Mutating an antibody Fv against a Flavobacteriales KTSC domain-containing protein

The starting design was an antibody Fv that sat across helices and neighbouring loops of its target, a KTSC domain-containing protein from Flavobacteriales. The target sequence may be just one domain of that protein. All structures and binding outcomes described here were predicted by computation, not measured.

Target: MQNPNMPSSVIRKYFYKPELQILTIVYVSGAVYDYLDVPQQVFDDFRAAFSKGTYLNKNIKPNFCYEKRDDI

Starting design: VH: QVQLQQSGAELVKPGASVKLSCKASGYNFTYVTLYWVKQRPGQGLEWIGEILVYNGTTNFNEKFKSKATLTVDKSSSTAYMQLSSLTSEDSAVYYCTRGPTFEYWGQGTLVTVSA VL: DIQMTQSPASLSVSVGETVTITCRASENIDDSLAWYQQKQGKSPQLLVYAASSLADGVPSRFSGSGSGTQYSLKINSLQSEDFGSYYCQHDSENTATFGGGTKLEIK

The predicted pose of the binder on its target:
């Protein structure tokens, strides 16, 4: 079930700041989200996933707080 | 190294329940999804369900929603699957495996349901 | 739910031959497909992920291809250790679905 406030699941790019444990997702829609307190292991699994969008929806969105960024 | 060690073979009677275990080592157990898979003798692989260890959220193959219960014990890094109301159709090898790559599988647990 | 139709169900071939196994999804799965090998009495082993990426340690005679709803696993110059069963698999938000399997037997 998709939350109506969630952006498109199609990921344009991503990057991870290990020292801060922040995973930033840039969606093809232009929306940018920071997922907080994301451990290195979760980022490594996300990067290795067969479908990064599926992994994000199943394993990151439900488990980690997020902040929408104002800058793109 | 990532390892999934499953509990030993079970011989059980029809109508009983059985609880299978899958102990993980070599990674942080809390942040993964564990999957359970059934394989009857000479048959293919059949997905039973999954559990997101972090919050206990489960998803099931419709066929198994009333048959299987998935739980985790984070303190022992162990996942469990309980199978209820056993029939001969439940006789199979049951595997646990770790997503997202499914590179790591347990060795399987044979369950034999016999009157 | 997404259904995976795998073919053929069995195949009898000789060492040295080239084999192709196919998997059809009921809808577009955007390369979210894996292939597994299972030798008798053993747990499955990952061969290919993301439709075409070879898992670590898998011989280059294996290759995956396809897009959309149609995917294939190819084994060039079959070796004796390649006999066994093969499965495709799609993982989604709500289901993980295996194909019916292909048993690869010695001719």
């Amino acid at each position: 079930m998709q939350n109506p406030n969630m952006p498109s699941s199609v990921i344009r790019k991503y990057f991870y700041k290990p020292e801060l444990q922040i995973l930033t997702i840039v969606y093809v829609s232009g929306a940018v989200y920071d997922y907080l307190d994301v451990p290195q292991q979760v980022f490594d699994d996300f990067r290795a996933a067969f479908s990064k969008g599926t992994y994000l929806n199943k394993n990151i969105k439900p488990n980690f707080c997020y902040e929408k960024r104002d800058d793109i | 190294q990532v390892q999934l060690q499953q509990s030993g073979a079970e011989l059980v009677k029809p109508g009983a329940s059985v609880k299978l275990s899958c102990k993980a080592s070599g990674y942080n157990f809390t942040y993964v999804t564990l999957y359970w898979v059934k394989q009857r003798p000479g048959q293919g692989l059949e997905w039973i369900g999954e559990i997101l260890v972090y919050n206990g959220t489960t998803n099931f193959n419709e066929k198994f929603k009333s048959k299987a219960t998935l739980t985790v014990d984070k303190s022992s890094s162990t996942a469990y699957m309980q199978l209820s109301s056993l029939t001969s159709e439940d006789s199979a090898v049951y595997y646990c495996t770790r997503g997202p790559t499914f590179e790591y599988w347990g060795q399987g647990t044979l369950v034999t349901v016999s009157a | 739910d997404i259904q995976m139709t795998q073919s053929p169900a069995s195949l009898s071939v000789s060492v040295g031959e080239t084999v192709t196994i196919t998997c059809r999804a009921s809808e577009n799965i955007d390369d979210s497909l894996a292939w597994y090998q299972q030798k008798q009495g053993k747990s499955p082993q990952l061969l290919v992920y993301a439709a075409s990426s070879l898992a670590d340690g898998v011989p280059s005679r294996f290759s995956g291809s396809g897009s959309g709803t149609q995917y294939s696993l190819k084994i060039n110059s079959l070796q004796s250790e390649d006999f066994g069963s093969y499965y495709c698999q799609h993982d989604s938000e709500n289901t993980a679905t295996f194909g019916g399997g292909t048993k690869l037997e010695i001719k």

Binder residues are marked HC for the heavy chain or LC for the light chain, and unmarked residues belong to the target. Numbering runs sequentially along each chain and follows no antibody scheme.

Both chains met at the target's Lys58, which formed salt bridges with HC Glu50 and LC Asp91 and hydrogen bonds with HC Tyr35 and the backbone of LC Ser92. The target's Phe50 lay among HC Thr101, HC Phe102, LC Ala34, LC Leu46 and LC Tyr49. Elsewhere, HC Arg98 paired with Asp45, while HC Tyr31 and HC Pro100 supplied further packing. Each candidate was made from the best design so far, called the incumbent, and compared with it.

The first candidate carried HC N55D in CDR-H2, where the asparagine grazed Pro62 and Asn63. Following this mutation, the complex was predicted to be less stable, and the starting design stayed. The aspartate could not be placed with confidence. Possibly its charge was costly to desolvate beside a proline and a neutral amide.

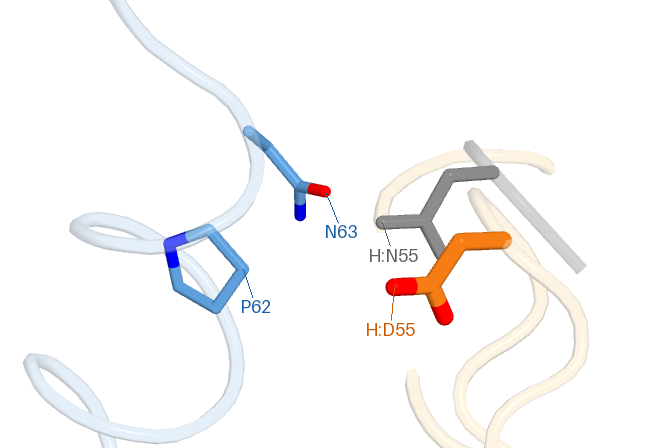
HC N55D near Pro62 and Asn63, with the old side chain in gray, the new one in orange and target residues in blue. Only one of the repeated predictions is pictured each time, with dashes for its possible hydrogen bonds; the text follows the consensus of the predictions, so the two can differ.

HC N55Q lengthened the same lightly touching asparagine by one methylene. This variant was predicted to bind better and became the incumbent. The glutamine hydrogen-bonded to the backbone of Lys58 and rested against Pro62, so extra reach with a neutral tip probably helped. HC Leu52 also met Lys58 and LC Glu93 met Thr54, although LC Leu46 left Phe50, and LC Asp91 and LC Ser92 lost their bonds to Lys58.

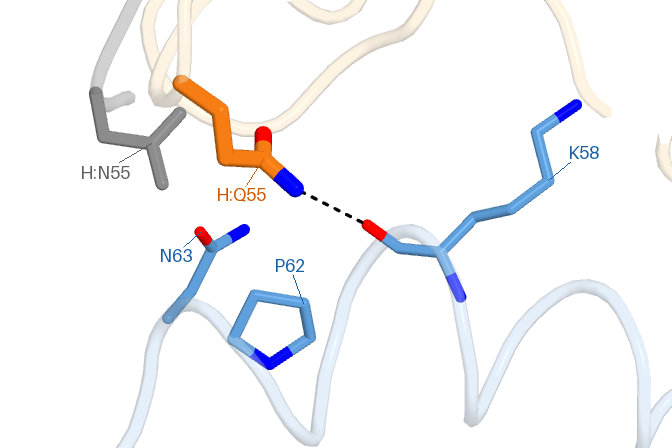
HC N55Q with the target's Lys58, Pro62 and Asn63.

HC P100M replaced the CDR-H3 proline that lay against Asp45, Ala49 and Tyr55. Afterwards the binder was expected to hold the target far more loosely than the incumbent did, and the proline was kept. No reliable pose emerged for the methionine. A long, flexible side chain may have spoiled both the compact fit and the loop shape that proline imposed.

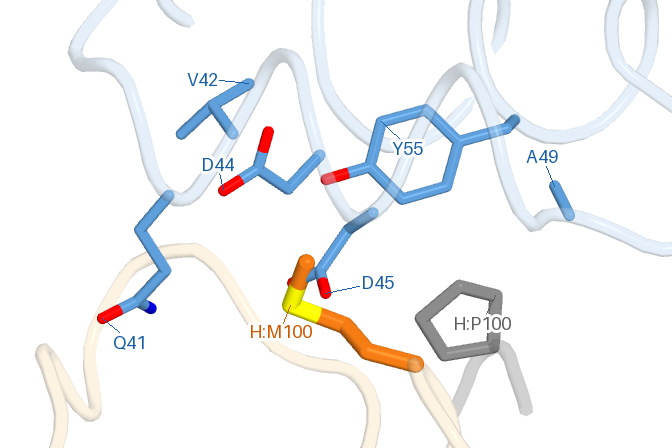
HC P100M laid onto the earlier design's pose, with target residues including Asp45, Ala49 and Tyr55.

LC L33I swapped a CDR-L1 leucine, only marginally in contact with Phe50, for its isomer. The modelled complex was about equally stable, and the mutation was not carried forward. Isoleucine had just as little contact with Phe50, so moving the branch point probably changed little that the target could sense.

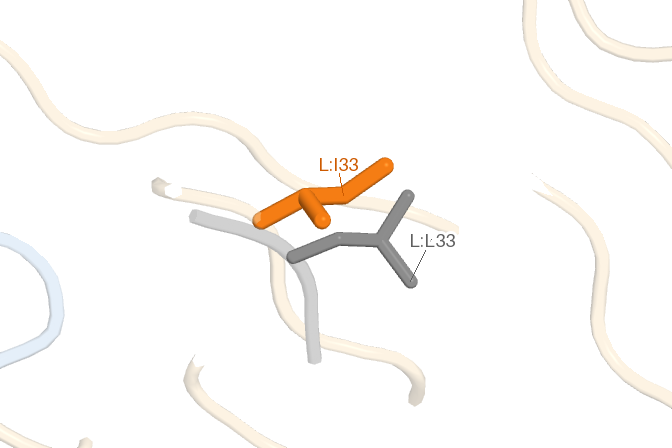
LC L33I, with no target residue near enough to be drawn.

Next door, LC S32Y put an aromatic ring in place of a serine that brushed Phe50 and Ser51. The variant was predicted to bind far worse and was dropped. The tyrosine had no dependable placement, so contacts could not explain the result, though the ring may have been too large for the space.

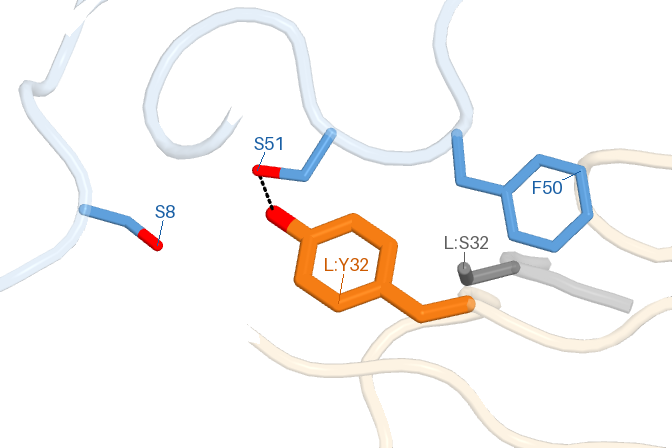
LC S32Y with the target's Ser8, Phe50 and Ser51.

HC G99N added a side chain at a CDR-H3 glycine that had no consistent contact with the target. After this mutation, the binder was computed to hold on more tightly than the incumbent, which it replaced. The asparagine packed against Tyr55 and hydrogen-bonded to Asn59, and LC Asp91 and LC Ser92 regained their bonds to Lys58. The amide seems to have filled unused space while finding a polar partner.

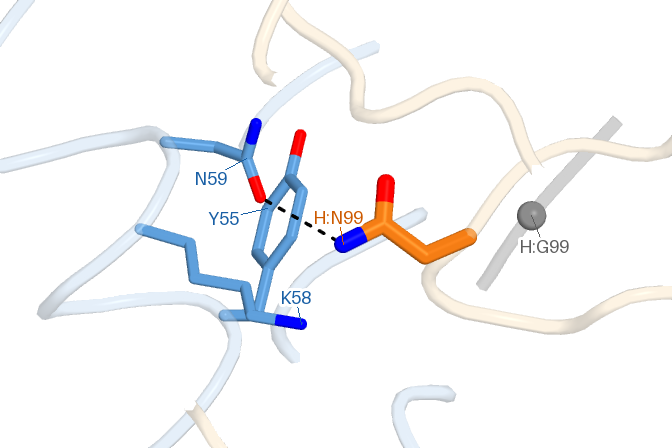
HC G99N with the target's Tyr55, Lys58 and Asn59.

HC F102I exchanged the CDR-H3 ring that leaned on Phe50 for a branched aliphatic group. The resulting complex was predicted to be less stable, so the incumbent stood. Isoleucine made no lasting contact with the target, HC Tyr35 lost its bond to Lys58, and HC Asn99 lost both Tyr55 and Asn59. The ring probably helped position the loop as well as covering Phe50.

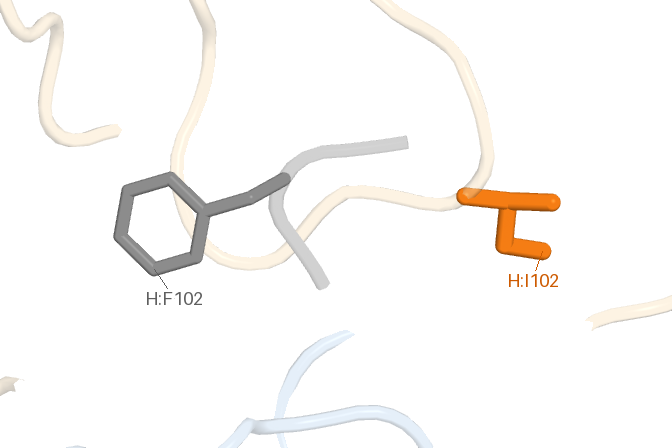
HC F102I, with the old binder laid onto the new pose and no target residue near enough to be drawn.

HC Y31V altered a CDR-H1 tyrosine that packed against Pro39, Val42, Asn63 and Phe64 and made backbone hydrogen bonds with Tyr55 and Asn59. This variant was expected to bind far worse and was not kept. Its pose was uncertain, but valine was presumably too short to span that patch, and its side chain cannot form hydrogen bonds.

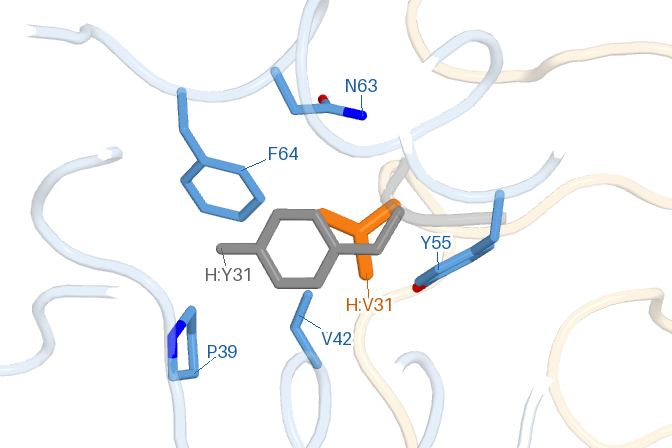
HC Y31V laid onto the earlier design's pose, with the target's Pro39, Val42, Tyr55, Asn63 and Phe64.

HC Y31T replaced the same tyrosine, with the same contacts, by a small residue bearing a hydroxyl. The binder's predicted hold was far looser than the incumbent's, and tyrosine stayed. Threonine could not be placed reliably either. Taken with valine, this suggested that the site needed the reach and broad face of the ring, which a hydroxyl alone could not replace.

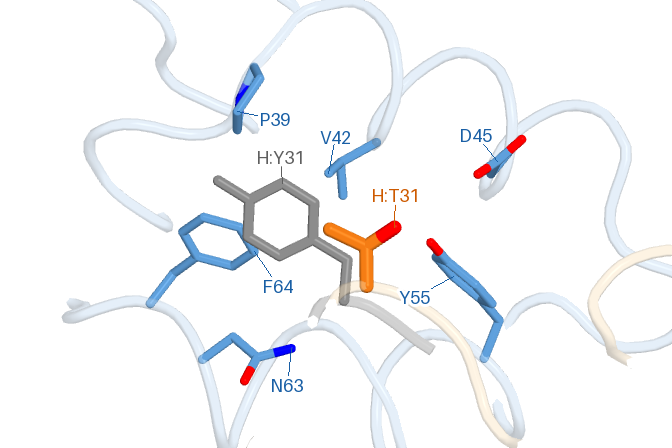
HC Y31T with the target's Pro39, Val42, Asp45, Tyr55, Asn63 and Phe64.

HC Y54S removed a CDR-H2 ring that rested on Pro62 and Asn63. Following the mutation, the modelled complex was more stable, and this candidate became the incumbent. Serine formed a hydrogen bond to Asn63. A short polar group apparently suited this target loop better than bulk did, a reminder that a ring in contact is not always the best occupant of its position.

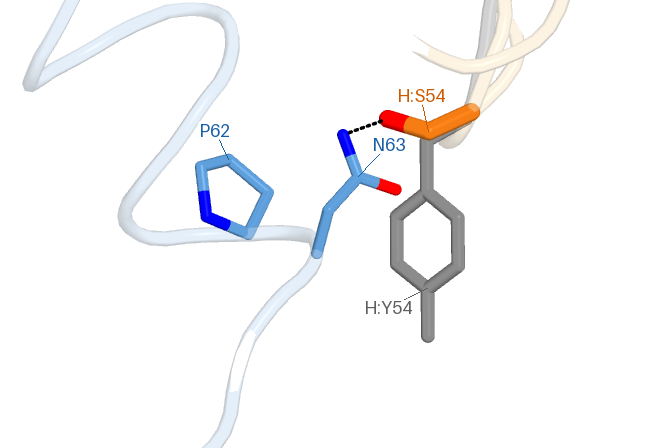
HC Y54S with the target's Pro62 and Asn63.

LC S32D introduced an acid at the CDR-L1 serine, which by then packed against Phe50. The variant was predicted to bind about equally well, and serine was retained. Aspartate hydrogen-bonded to Ser51, while LC Ala50 lost its contact with Phe50. Gain and loss may have cancelled, and the contrast with tyrosine suggested that size mattered more here than charge.

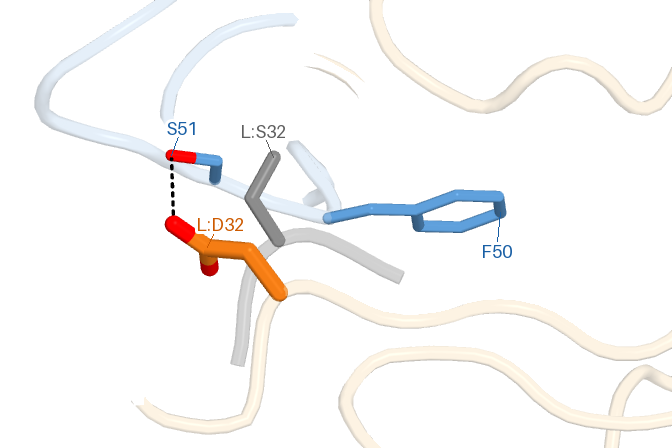
LC S32D with the target's Phe50 and Ser51.

HC E50D shortened the CDR-H2 acid that formed a salt bridge with Lys58. Afterwards the binder was expected to hold on about as tightly as the incumbent, which stayed. Aspartate kept the salt bridge, probably the feature that counted. Nearby contacts were traded: HC Leu52 moved from Lys58 to Pro62, the backbone bond of HC Tyr31 switched from Tyr55 to Asn59, HC Val32 lost its bond to Asn59, and HC Gln55 gained one to Asn63.

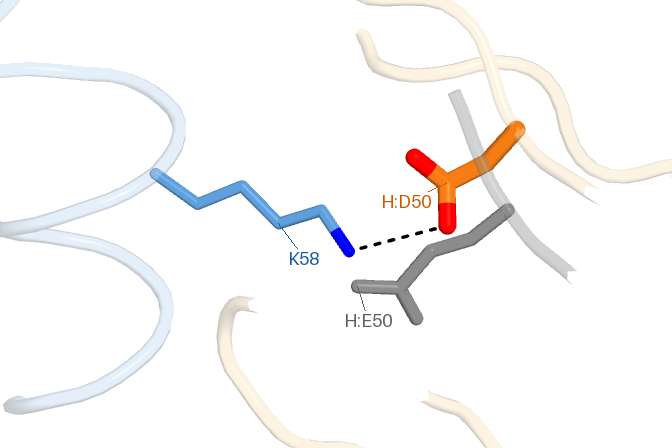
HC E50D with the target's Lys58.

HC Y27K placed a lysine in CDR-H1, where the tyrosine had scarcely reached Gln41. With this mutation the complex was computed to be more stable, and the candidate took over as incumbent. Lysine packed against Gln41. Its neighbour HC Asn28 now did so too, and also hydrogen-bonded to Asp45 and Tyr55. No new salt bridge appeared, so the benefit may have come from letting the loop settle closer to the target.

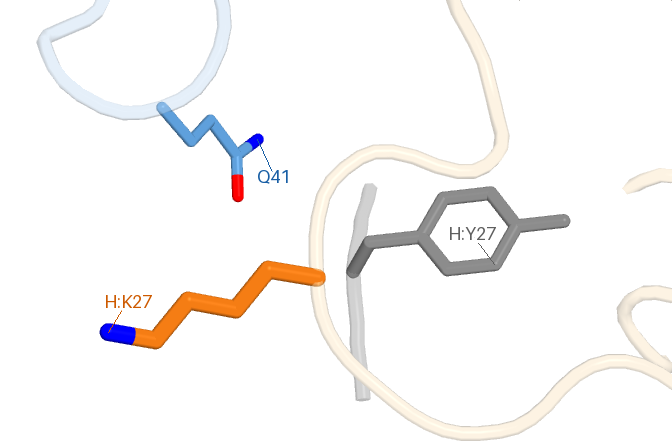
HC Y27K with the target's Gln41.

HC Q55R substituted a longer, positively charged side chain for the glutamine lying on Pro62. The variant was predicted to bind far worse, and glutamine remained. Arginine hydrogen-bonded to the backbone of Pro62, HC Leu52 reached that proline, and HC Tyr31 traded its backbone bond with Tyr55 for one with Asn59. However, HC Asn28 lost its bond to Tyr55 and HC Val32 lost its bond to Asn59. Accommodating arginine may have disturbed CDR-H1, and together with the aspartate result this pointed to a preference for a neutral amide.

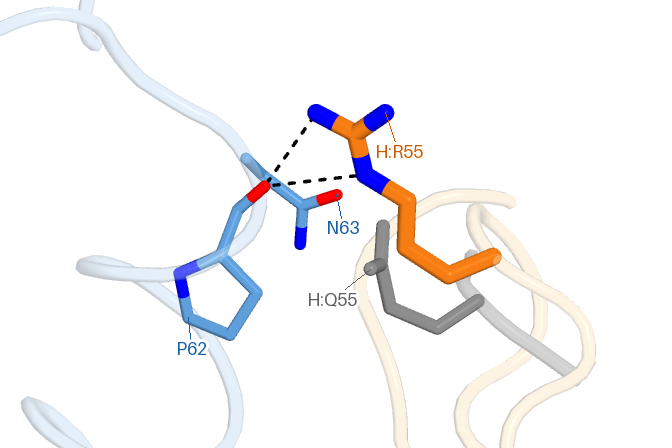
HC Q55R with the target's Pro62 and Asn63.

HC N99S trimmed the CDR-H3 asparagine that touched Tyr55 and hydrogen-bonded to Asn59. After the change, the modelled hold on the target was far looser than the incumbent's, so asparagine was kept. Serine only skimmed Asn59. Like the original glycine, it was probably too small to engage both partners.

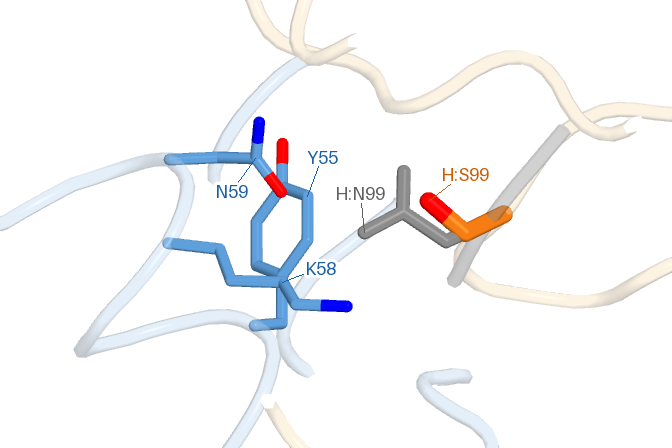
HC N99S with the target's Tyr55, Lys58 and Asn59.

HC L52D put a carboxylate where a CDR-H2 leucine lay against Lys58. The complex was predicted to be far less stable, and the mutation was discarded. Aspartate made only glancing contact with Lys58 and Asn59 and formed no salt bridge. HC Val32 lost its backbone bond to Asn59, and new contacts from HC Gln55 to Asn63, LC Ser32 to Ser51 and LC Ala34 to Phe50 did not compensate. Lys58 already had acidic partners, so nonpolar cover was probably worth more than another charge.

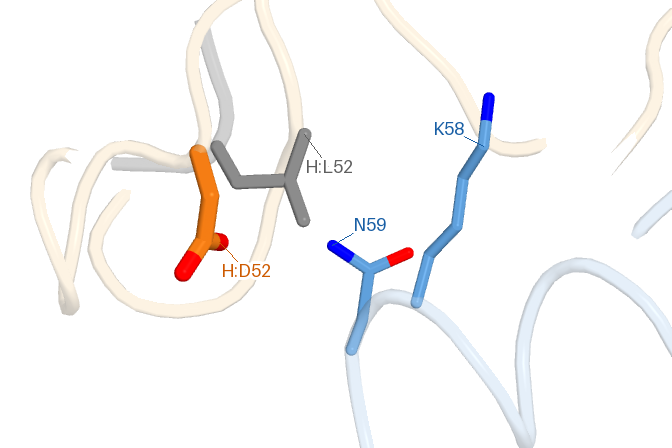
HC L52D with the target's Lys58 and Asn59.

The best design overall combined HC Y27K, HC Y54S, HC N55Q and HC G99N with an unchanged light chain. It was predicted to bind far better than the starting design, with moderate confidence in the modelled interface.

Final design: VH: QVQLQQSGAELVKPGASVKLSCKASGKNFTYVTLYWVKQRPGQGLEWIGEILVSQGTTNFNEKFKSKATLTVDKSSSTAYMQLSSLTSEDSAVYYCTRNPTFEYWGQGTLVTVSA VL: DIQMTQSPASLSVSVGETVTITCRASENIDDSLAWYQQKQGKSPQLLVYAASSLADGVPSRFSGSGSGTQYSLKINSLQSEDFGSYYCQHDSENTATFGGGTKLEIK

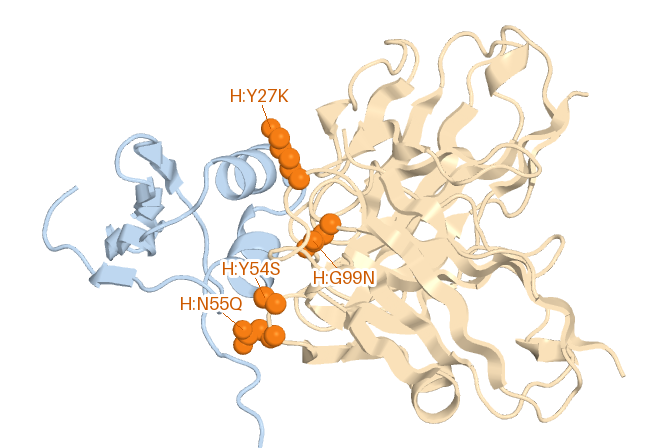
The whole final complex, with the target in pale blue, the binder in pale orange and side chains that differ from the start as orange spheres.

Taken together, the predictions favored a binder that surrounded the target's Lys58 and Phe50. Around Lys58, that meant acids at HC 50 (glutamate or aspartate) and LC 91, hydrogen bonds from HC Tyr35 and LC Ser92, and nonpolar cover from HC Leu52. Against Phe50, it meant the ring of HC Phe102, accompanied by LC Tyr49. The large aromatic HC Tyr31 beside Val42 and Phe64, the compact HC Pro100, and HC Asn99 reaching Tyr55 and Asn59 carried much of the rest. HC Arg98 still paired with Asp45, though it was never varied, and neither were HC Tyr35, LC Tyr49, LC Asp91 or LC Ser92.

Around that core, the predictions favored a small polar serine at HC 54, a neutral glutamine at HC 55 and lysine over tyrosine at HC 27. They weighed against smaller side chains at HC 31, HC 99 and HC 102, methionine in place of HC Pro100, a bulky ring at LC 32, either charge at HC 55, and an extra acid at HC 52.